Nanobody against a PqqD family protein: what each mutation does at the interface

The target is a bacterial PqqD family protein, and the chain used here may be only one domain of it. The family is named for PqqD, which takes part in making the redox cofactor PQQ.

Target sequence: MTTGTKIYEGGRGLGGAQVTVDGQPLDPRFDVRTFSPMGFEWTYEGDAPRQLALALLCDHLGDPARALALTEDFMRRVVAELDNAWMLTSEEIEAALPR

The site combines strands, helices and loops. Strand residues I7, M87, L88 and T89 offer a mostly greasy surface, and V78, L82, A95 and A96 add more. Around them sits a good deal of negative charge: E9, D22, E81, D83, E91 and E92.

The binder is a nanobody, a single antibody domain that reaches its target mainly through three loops, CDR1, CDR2 and CDR3. Residues are numbered sequentially along each chain as shown, not by an antibody scheme.

Starting nanobody: QVQLVESGGGLVQPGGSLRLSCAASGFNSSDYLMYWVRQAPGKGPEWLSHMNRKTGSIKYTDSVKGRFTISRDNAKNTLYLQMNSLKPDDTAVYYCVARKFLDVRRKYWGQGTQVTVSS

Structure prediction before any mutation:
């Protein structure tokens, strides 16, 4: 079995919105760009959802420049459509990228 | 239409084992993700384990890693969760969840099966 698949999860707990990758807090990557200093949101289009899209793409791709270029489209097609408690696989992120 | 039916729950002593089953119907299995989630009293849903339908890759949440094993019988369209070394903290309703690949909004849930770990 490969171990290359990552599991991304988001939910709302006592401390507010929480997002993890394989059980660890997802880095918002403010070092790459700060769309929302307050962190992540989803279920709608906006700057906090853009921050989540950037963070997911940075972690998946390992290429911040490419992640930035894809952020707006990924935010609209994936992040804005997420449910309040969600799970995404790394294969799903890859499949959502443009060819 | 998608239907999921869980079975195999029950009352078990700490250290015991149970095998959960999720019989699925109504979808093209190559297009759907299936995974296990549990919900303990007073808590939100906790994802437990997933098997990638294309590659067979398996992931577990840390709290069950090494104790739970996911498997699938493609001929029966059935997903299994073997639970060993059960602890009182594993007490929850266990659900099988299915959704189409990339369709993060339309999730189908089974009815749930209760697992109670108590001496």
């Amino acid at each position: 079995m490969t171990t290359g698949t990552k599991i991304y999860e988001g939910g709302r707990g006592l401390g507010g919105a929480q997002v993890t990758v394989d059980g660890q807090p997802l880095d918002p990557r403010f070092d790459v760009r700060t769309f929302s200093p307050m962190g992540f949101e989803w279920t709608y289009e906006g700057d906090a959802p853009r921050q989540l899209a950037l963070a997911l793409l940075c972690d998946h791709l390992g290429d911040p420049a490419r992640a930035l270029a894809l952020t707006e489209d990924f935010m609209r097609r994936v992040v804005a459509e997420l449910d309040n408690a969600w799970m995404l696989t790394s294969e799903e992120i890859e499949a959502a990228l443009p060819r | 239409q998608v239907q999921l039916v869980e079975s195999g729950g029950g009352l078990v002593q700490p250290g015991g084992s149970l095998r959960l089953s999720c019989a699925a119907s109504g979808f093209n299995s190559s297009d759907y993700l299936m995974y296990w989630v549990r919900q303990a009293p007073g808590k939100g849903p906790e994802w437990l384990s997933h098997m990638n339908r294309k590659t067979g890759s398996i992931k577990y949440t840390d709290s069950v890693k090494g104790r739970f094993t996911i498997s699938r019988d493609n001929a029966k369209n059935t997903l299994y969760l073997q639970m060993n070394s059960l602890k009182p903290d594993d007490t929850a309703v266990y659900y099988c969840v299915a959704r189409k690949f990339l369709d993060v909004r339309r999730k189908y849930w089974g009815q749930g099966t209760q697992v109670t770990v108590s001496s």

In the starting model, basic binder residues face the acidic ones: K59 pairs with the target's D22, R99 with E92, R105 with E81 and K107 with D83. Between them, Y35, W47, F101, L102 and V104 supply nonpolar contact. All structures and outcomes here are computed, not measured: the effects come from predicted complexes, judged at the binding interface. Each step starts from the current lead, the best design so far.

The first step is N52M, in CDR2. Under this mutation, the interface with the target is predicted to become neither stronger nor weaker, so the current lead stays. N52 hydrogen-bonds to the target's E91; M52 has only light contact with T89 and E91. Perhaps the added greasy surface roughly offsets the lost polar contact.

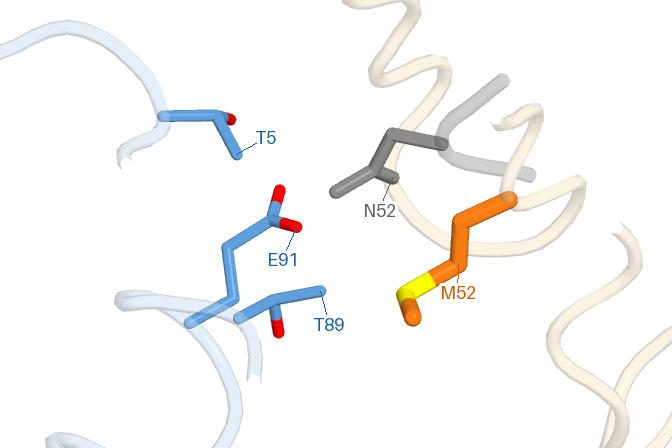
Close-up of N52M, with the old side chain in gray, the new one in orange and the target's T5, T89 and E91 in blue. Dashes in these pictures mark polar contacts in a single prediction; only those that persist from model to model count as bonds in the text.

The next step is R99N, in CDR3. The R99N variant is predicted to bind the target far less avidly than the current lead, which is kept. The R99 side chain hydrogen-bonds to the backbone of the target's M87 and forms a salt bridge with E92. With N99 the model finds no reliable placement, so no new contacts can be read. Asparagine carries no charge to pair with E92, a likely part of the loss.

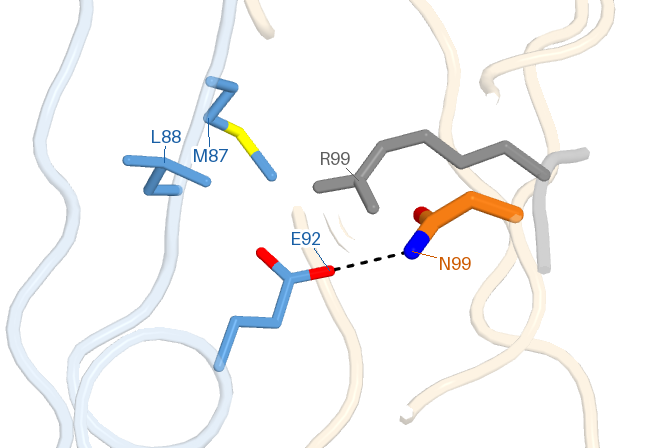
Close-up of R99N with the target's M87, L88 and E92.

R99Y + F101Y changes two CDR3 residues together. Against the target, this form is predicted to perform much worse than the current lead, which remains in place. R99 holds M87 and E92, while F101 lies against the target's E91, E92 and A95. Neither tyrosine can be placed with confidence. Losing the positive charge at 99 probably hurts, but the pair doesn't show what F101Y does alone.

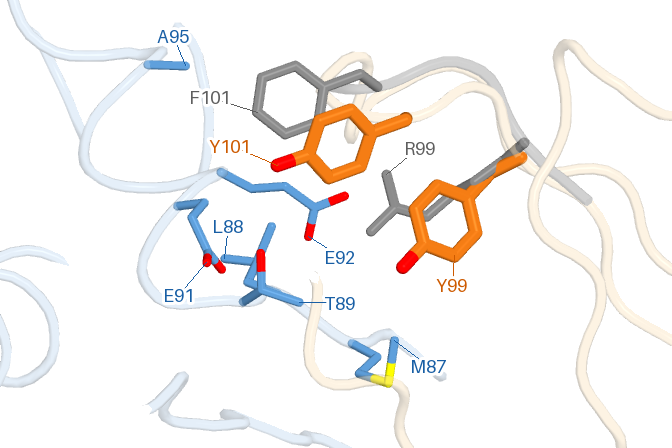
Close-up of R99Y and F101Y with the target's M87, L88, T89, E91, E92 and A95.

V104F is a single mutation in CDR3. By prediction it outperforms the current lead and becomes the new one. V104 touches only the target's L82, whereas F104 reaches V78, E81, L82 and L88. The larger aromatic ring likely helps by covering more of this greasy patch.

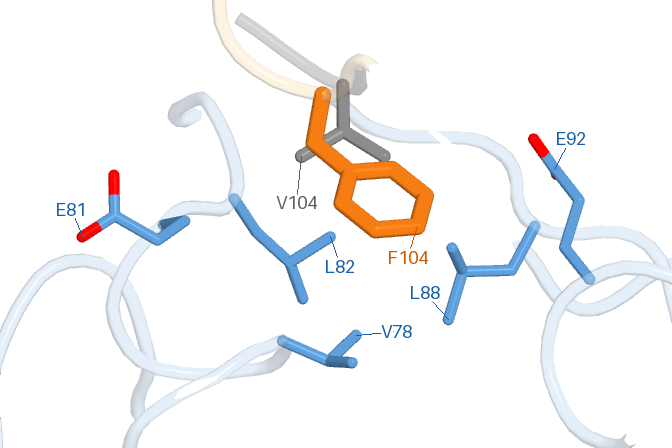
Close-up of V104F with the target's V78, E81, L82, L88 and E92.

N52D + R99K + L102I + K107P spans CDR2 and CDR3. Under these mutations, the interface with the target is predicted to become much weaker, and the F104 design stays in the lead. Before the change, N52 bonds to E91, R99 holds M87 and E92, L102 lies against E92 and A95, and K107 hydrogen-bonds to the backbone of A85. Afterwards none of the four has a dependable position. D52 would put a negative charge near E91, which may contribute, though the shares can't be separated.

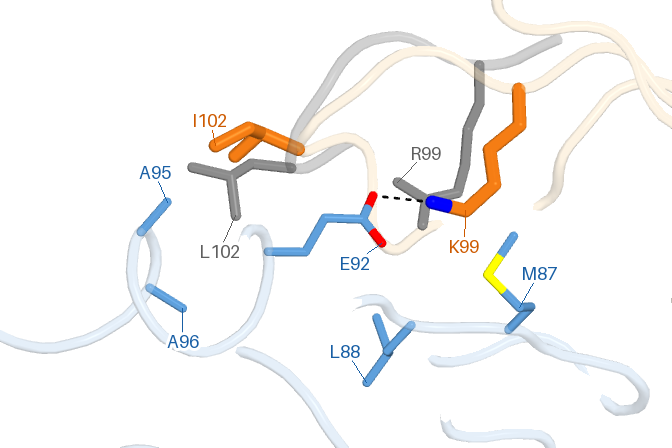
Close-up of R99K and L102I with the target's M87, L88, E92, A95 and A96.

L102E changes one CDR3 residue. The L102E variant is predicted to bind the target far less avidly than the current lead, so it isn't carried forward. L102 lies against E92 and A95 on the target, and its backbone hydrogen-bonds to E92. The model can't settle E102 there. A negative side chain beside E92 is probably repelled, and the nonpolar contact with A95 is given up.

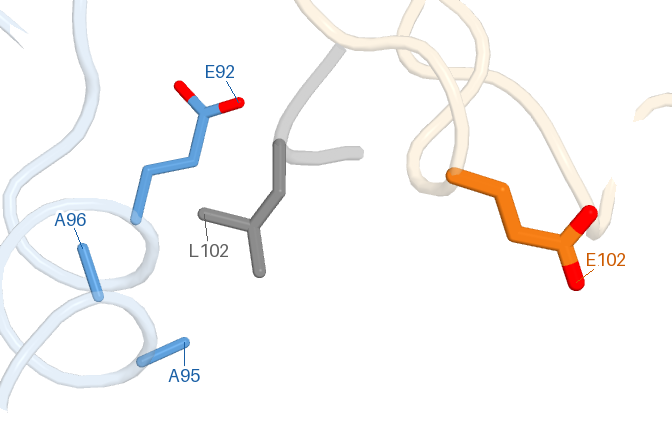
Close-up of L102E, laid onto the earlier design's pose, with the target's E92, A95 and A96.

L33V + N52T + F101G + L102Y touches all three loops. Against the target, the combined form is predicted to perform much worse than the current lead, which is retained. L33 has light contact with T89 and E92, N52 bonds to E91, and F101 and L102 cover the helix around E92 and A95. All four replacements lack a trustworthy pose. Glycine removes the whole side chain at 101, a plausible part of the loss, but no single mutation can be blamed.

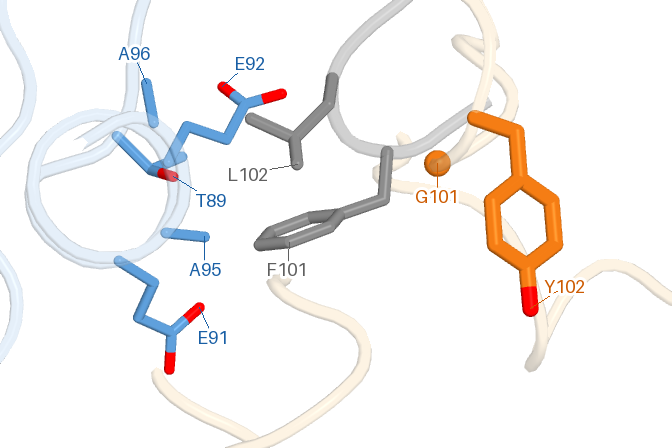
Close-up of F101G and L102Y, laid onto the earlier design's pose, with the target's T89, E91, E92, A95 and A96.

F104Y returns to CDR3 with a single change. Its predicted standing matches that of the current lead, so the lead is unchanged. Y104 keeps the same neighbors as F104: the target's V78, E81, L82 and L88. L33 and H50 also gain contact with T89, and K59 with T5, without a clear predicted benefit. The ring seems to matter more here than the added hydroxyl.

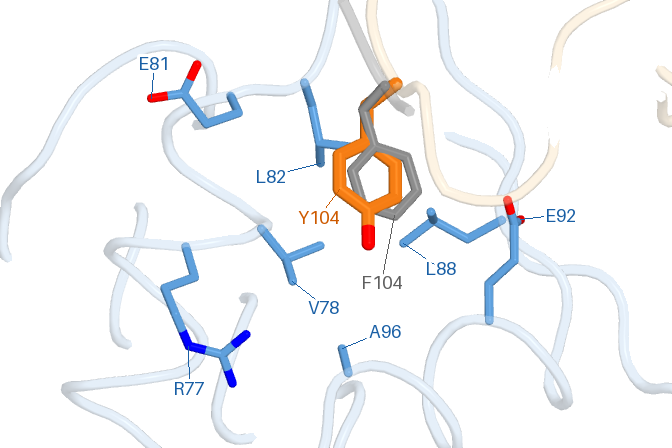
Close-up of F104Y with the target's R77, V78, E81, L82, L88, E92 and A96.

H50K + F101W + L102K + F104W combines one CDR2 mutation with three in CDR3. Under this set, the interface with the target is predicted to become much weaker, and the current lead holds. H50 only grazes I7, M87 and T89; F101 and L102 lie against the 91–95 helix, and F104 fills the patch around L82. None of the new side chains is placed reliably. Lysine at 102 swaps a greasy side chain for a charged one beside A95, which may cost contact, but the set doesn't isolate it.

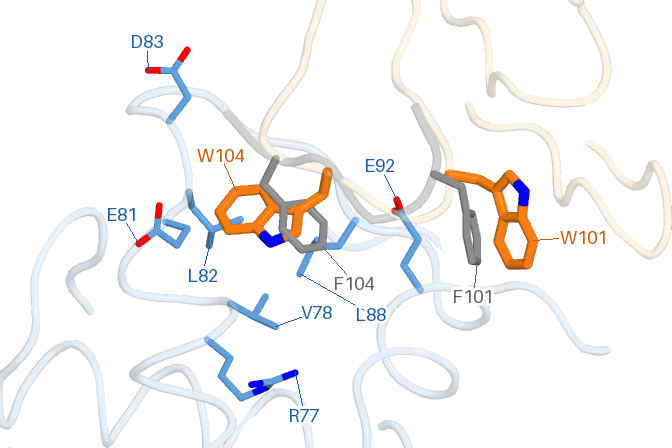
Close-up of F101W and F104W, laid onto the earlier design's pose, with the target's R77, V78, E81, L82, D83, L88 and E92.

R99F tests an aromatic residue alone at position 99. The R99F variant is predicted to bind the target far less avidly than the current lead and is set aside. R99 makes its salt bridge with E92 and its hydrogen bond to the backbone of M87; F99 has no confident placement. Phenylalanine can make neither interaction through its side chain, which likely explains much of the drop.

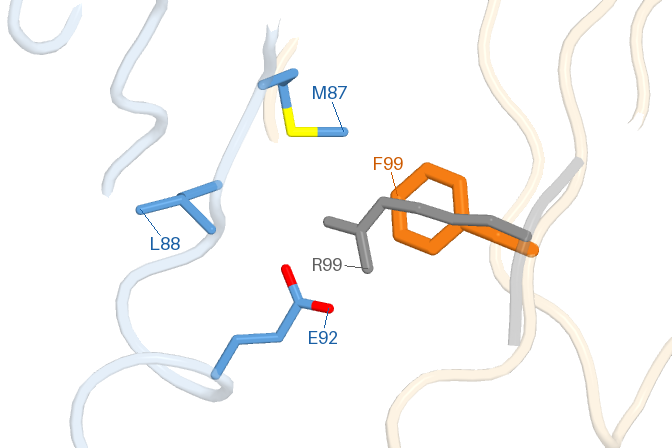
Close-up of R99F, laid onto the earlier design's pose, with the target's M87, L88 and E92.

Y35T + S57R + K100R + F101Y is spread over the three loops. Against the target, this form is predicted to perform much worse than the current lead, which continues. Y35 lies against M87, S57 lightly meets T2, K100 has no steady contact, and F101 covers E91, E92 and A95. The new interface isn't modelled confidently. Threonine is smaller than tyrosine and may leave M87 less covered, but the contributions remain mixed.

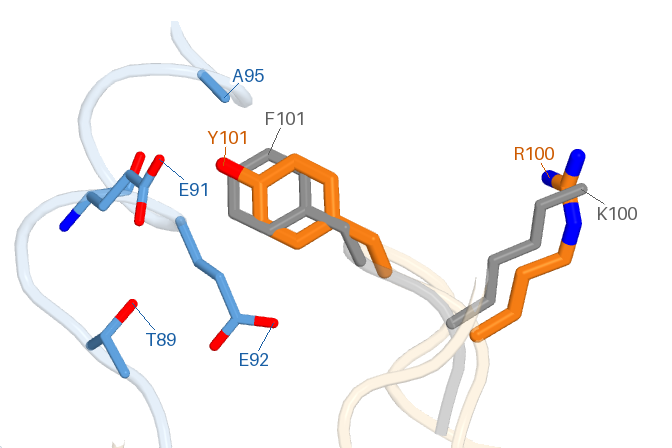
Close-up of K100R and F101Y with the target's T89, E91, E92 and A95.

Y35F + H50R + R99K + R105T also alters four positions. By prediction it falls far below the current lead, which stays. Y35 contacts M87, H50 has light contact with I7, M87 and T89, R99 holds M87 and E92, and R105 pairs with E81. All four new residues lack a clear pose. T105 has no charge with which to keep the E81 salt bridge, a possible factor among several.

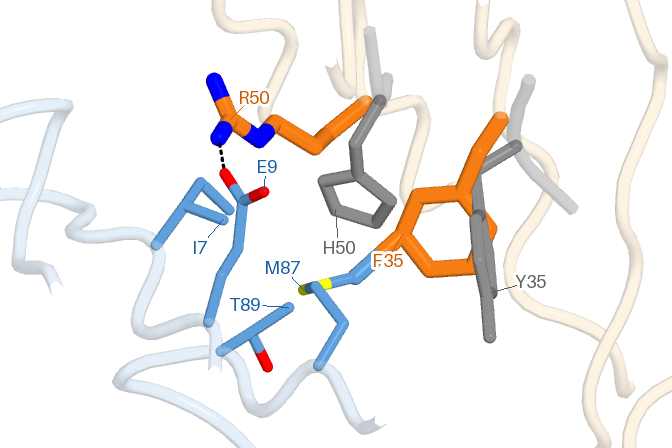
Close-up of Y35F and H50R with the target's I7, E9, M87 and T89.

H50Y is a single mutation in CDR2. Under H50Y, the interface with the target is predicted to become stronger, and this design takes over as the current lead. H50 has only slight contact with I7, M87 and T89. Y50 sits firmly against I7 and T89 and hydrogen-bonds to E91, while F104 gains contact with E92. Tyrosine suits this spot, it seems, because it offers both an aromatic ring and a polar hydroxyl.

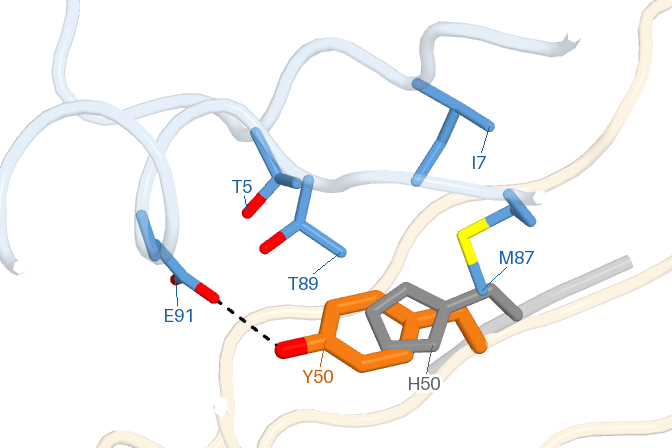
Close-up of H50Y with the target's T5, I7, M87, T89 and E91.

N52Y + K59S + R105K + K107Y changes two residues in CDR2 and two in CDR3. The combined variant is predicted to bind the target far less avidly than the current lead, which is kept. Here the new contacts can be read. Y52 loses the bond to E91, though T55 gains one. S59 loses the salt bridge with D22 and only lightly meets T5. K105 keeps its contact and salt bridge with E81. Y107 gives up D83 and A85 and bonds to the backbone of M87 instead. Losing two charge pairs is a likely joint cause.

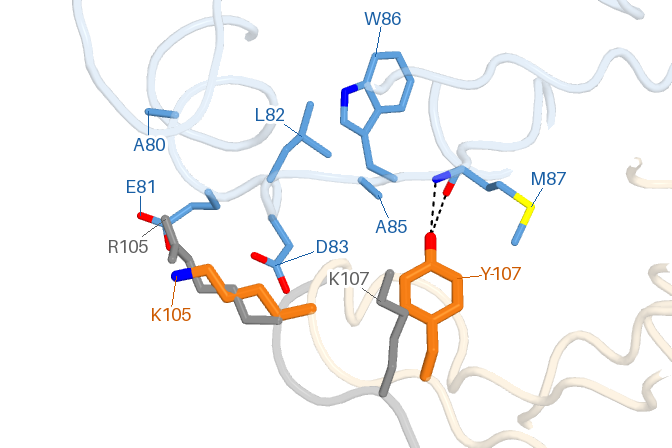
Close-up of R105K and K107Y with the target's A80, E81, L82, D83, A85, W86 and M87.

Y35D + Y50V + S57P + R99K joins changes in all three loops. Against the target, this form is predicted to perform much worse than the current lead, which stays in place. Y35 contacts M87, Y50 holds I7, T89 and E91, S57 lightly meets T5 and E91, and R99 holds M87 and E92. No replacement is confidently positioned. The side chain of V50 can't hydrogen-bond to E91, which may matter, but so may the other three changes.

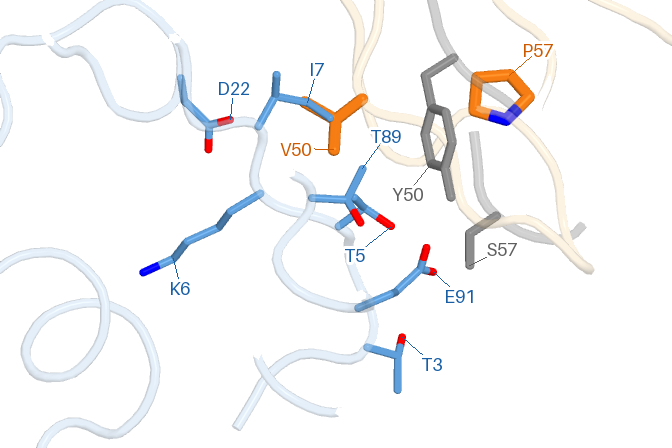
Close-up of Y50V and S57P, laid onto the earlier design's pose, with the target's T3, T5, K6, I7, D22, T89 and E91.

R53V + F101V pairs a CDR2 mutation with one in CDR3. Its predicted standing is above that of the current lead, and it becomes the new lead. Position 53 has no steady target contact before or after. F101 covers E91, E92 and A95, while V101 only lightly meets E92 and A95. Elsewhere, T55 gains a hydrogen bond to E91 and L102 reaches A96. These contacts don't clearly explain the gain, and the pair doesn't say which mutation brings it.

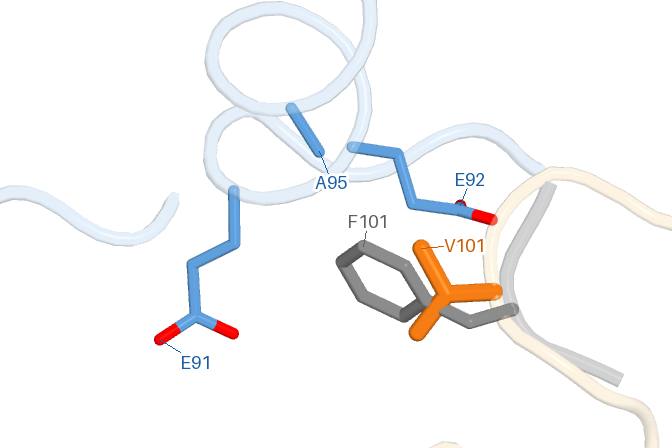
Close-up of F101V with the target's E91, E92 and A95.

S30D + L33I + Y50H + F104V includes two returns to starting residues, H50 and V104. Under these mutations, the interface with the target is predicted to become much weaker, so the current lead remains. S30 has no steady contact, L33 lies against E92, Y50 holds I7, T89 and E91, and F104 covers V78, L82, L88 and E92. The new side chains have no dependable pose. Giving up two aromatic rings probably costs contact, though D30 and I33 may also play a part.

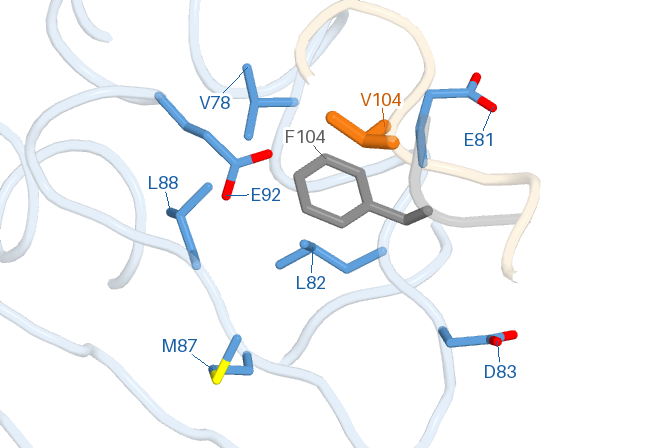
Close-up of F104V, laid onto the earlier design's pose, with the target's V78, E81, L82, D83, M87, L88 and E92.

N52S + S57Q + I58T + D103L makes three changes in CDR2 and one in CDR3. The combined variant is predicted to bind the target more avidly than the current lead and replaces it. S52 keeps the hydrogen bond to E91. S57 gives up its own bond to E91, but Q57 lies against G4 and T5 and hydrogen-bonds to T5. Positions 58 and 103 have no steady target contact before or after. R105 gains bonds to the backbone of T43 and A80, while W47 loses one to E9, T55 one to E91, and F104 its contact with E92. Glutamine's longer polar side chain may help, but the credit belongs to the group.

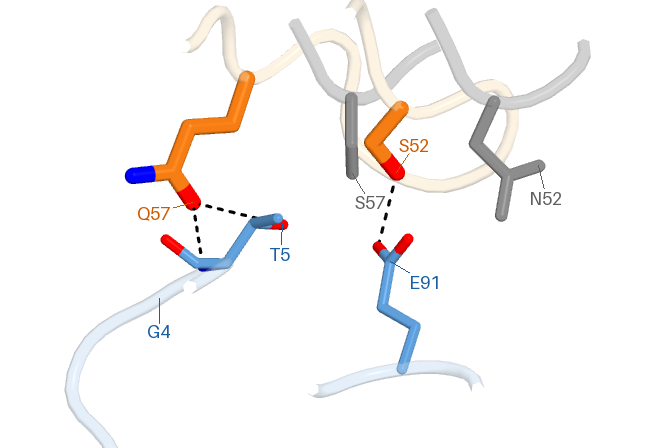
Close-up of N52S and S57Q with the target's G4, T5 and E91.

This last lead is the best design overall, predicted to be far better than the start, with a confidently modelled interface. It carries H50Y, N52S, R53V, S57Q, I58T, F101V, D103L and V104F.

Final nanobody: QVQLVESGGGLVQPGGSLRLSCAASGFNSSDYLMYWVRQAPGKGPEWLSYMSVKTGQTKYTDSVKGRFTISRDNAKNTLYLQMNSLKPDDTAVYYCVARKVLLFRRKYWGQGTQVTVSS

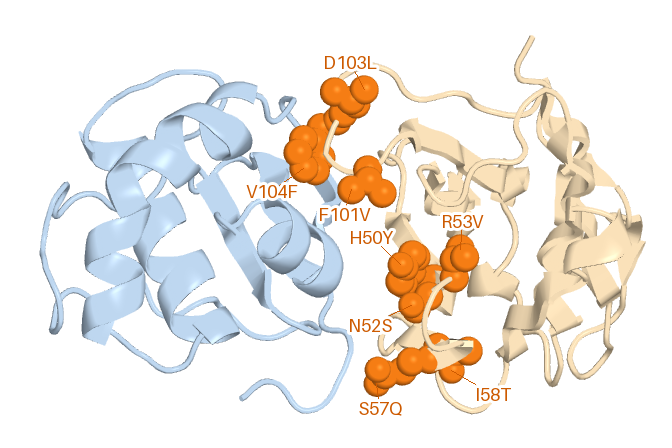
The whole final complex, with the target in pale blue, the binder in pale orange and the side chains that differ from the start as orange spheres.

What this target wants from a binder, as far as the predictions go, is greasy and aromatic contact framed by positive charge. They favor arginine at 99, facing E92 and the backbone of M87: asparagine and phenylalanine each fail there alone, while lysine appears only in groups. They favor leucine at 102, against E92, A95 and A96, and speak clearly against glutamate. At 104, phenylalanine improves on valine over V78, L82 and L88, and tyrosine does about as well; tryptophan is untested alone. At 50, tyrosine improves on histidine, reaching I7, T89 and E91.

Other lessons are less certain. K59, R105 and K107 face D22, E81 and D83, and keeping those positive charges looks sensible, though they change only within groups. Y35 and W47 cover M87; Y35 changes only in groups, and W47 never does. Position 52 seems tolerant, since methionine matches asparagine and serine sits in the best design. Glutamine at 57 and valine at 101 also belong to favored groups, without proof that either helps alone. The main thing to avoid is new negative charge facing this acidic surface: L102E shows the predicted cost most directly, while aspartate at 30, 35 or 52 appears only in weaker groups.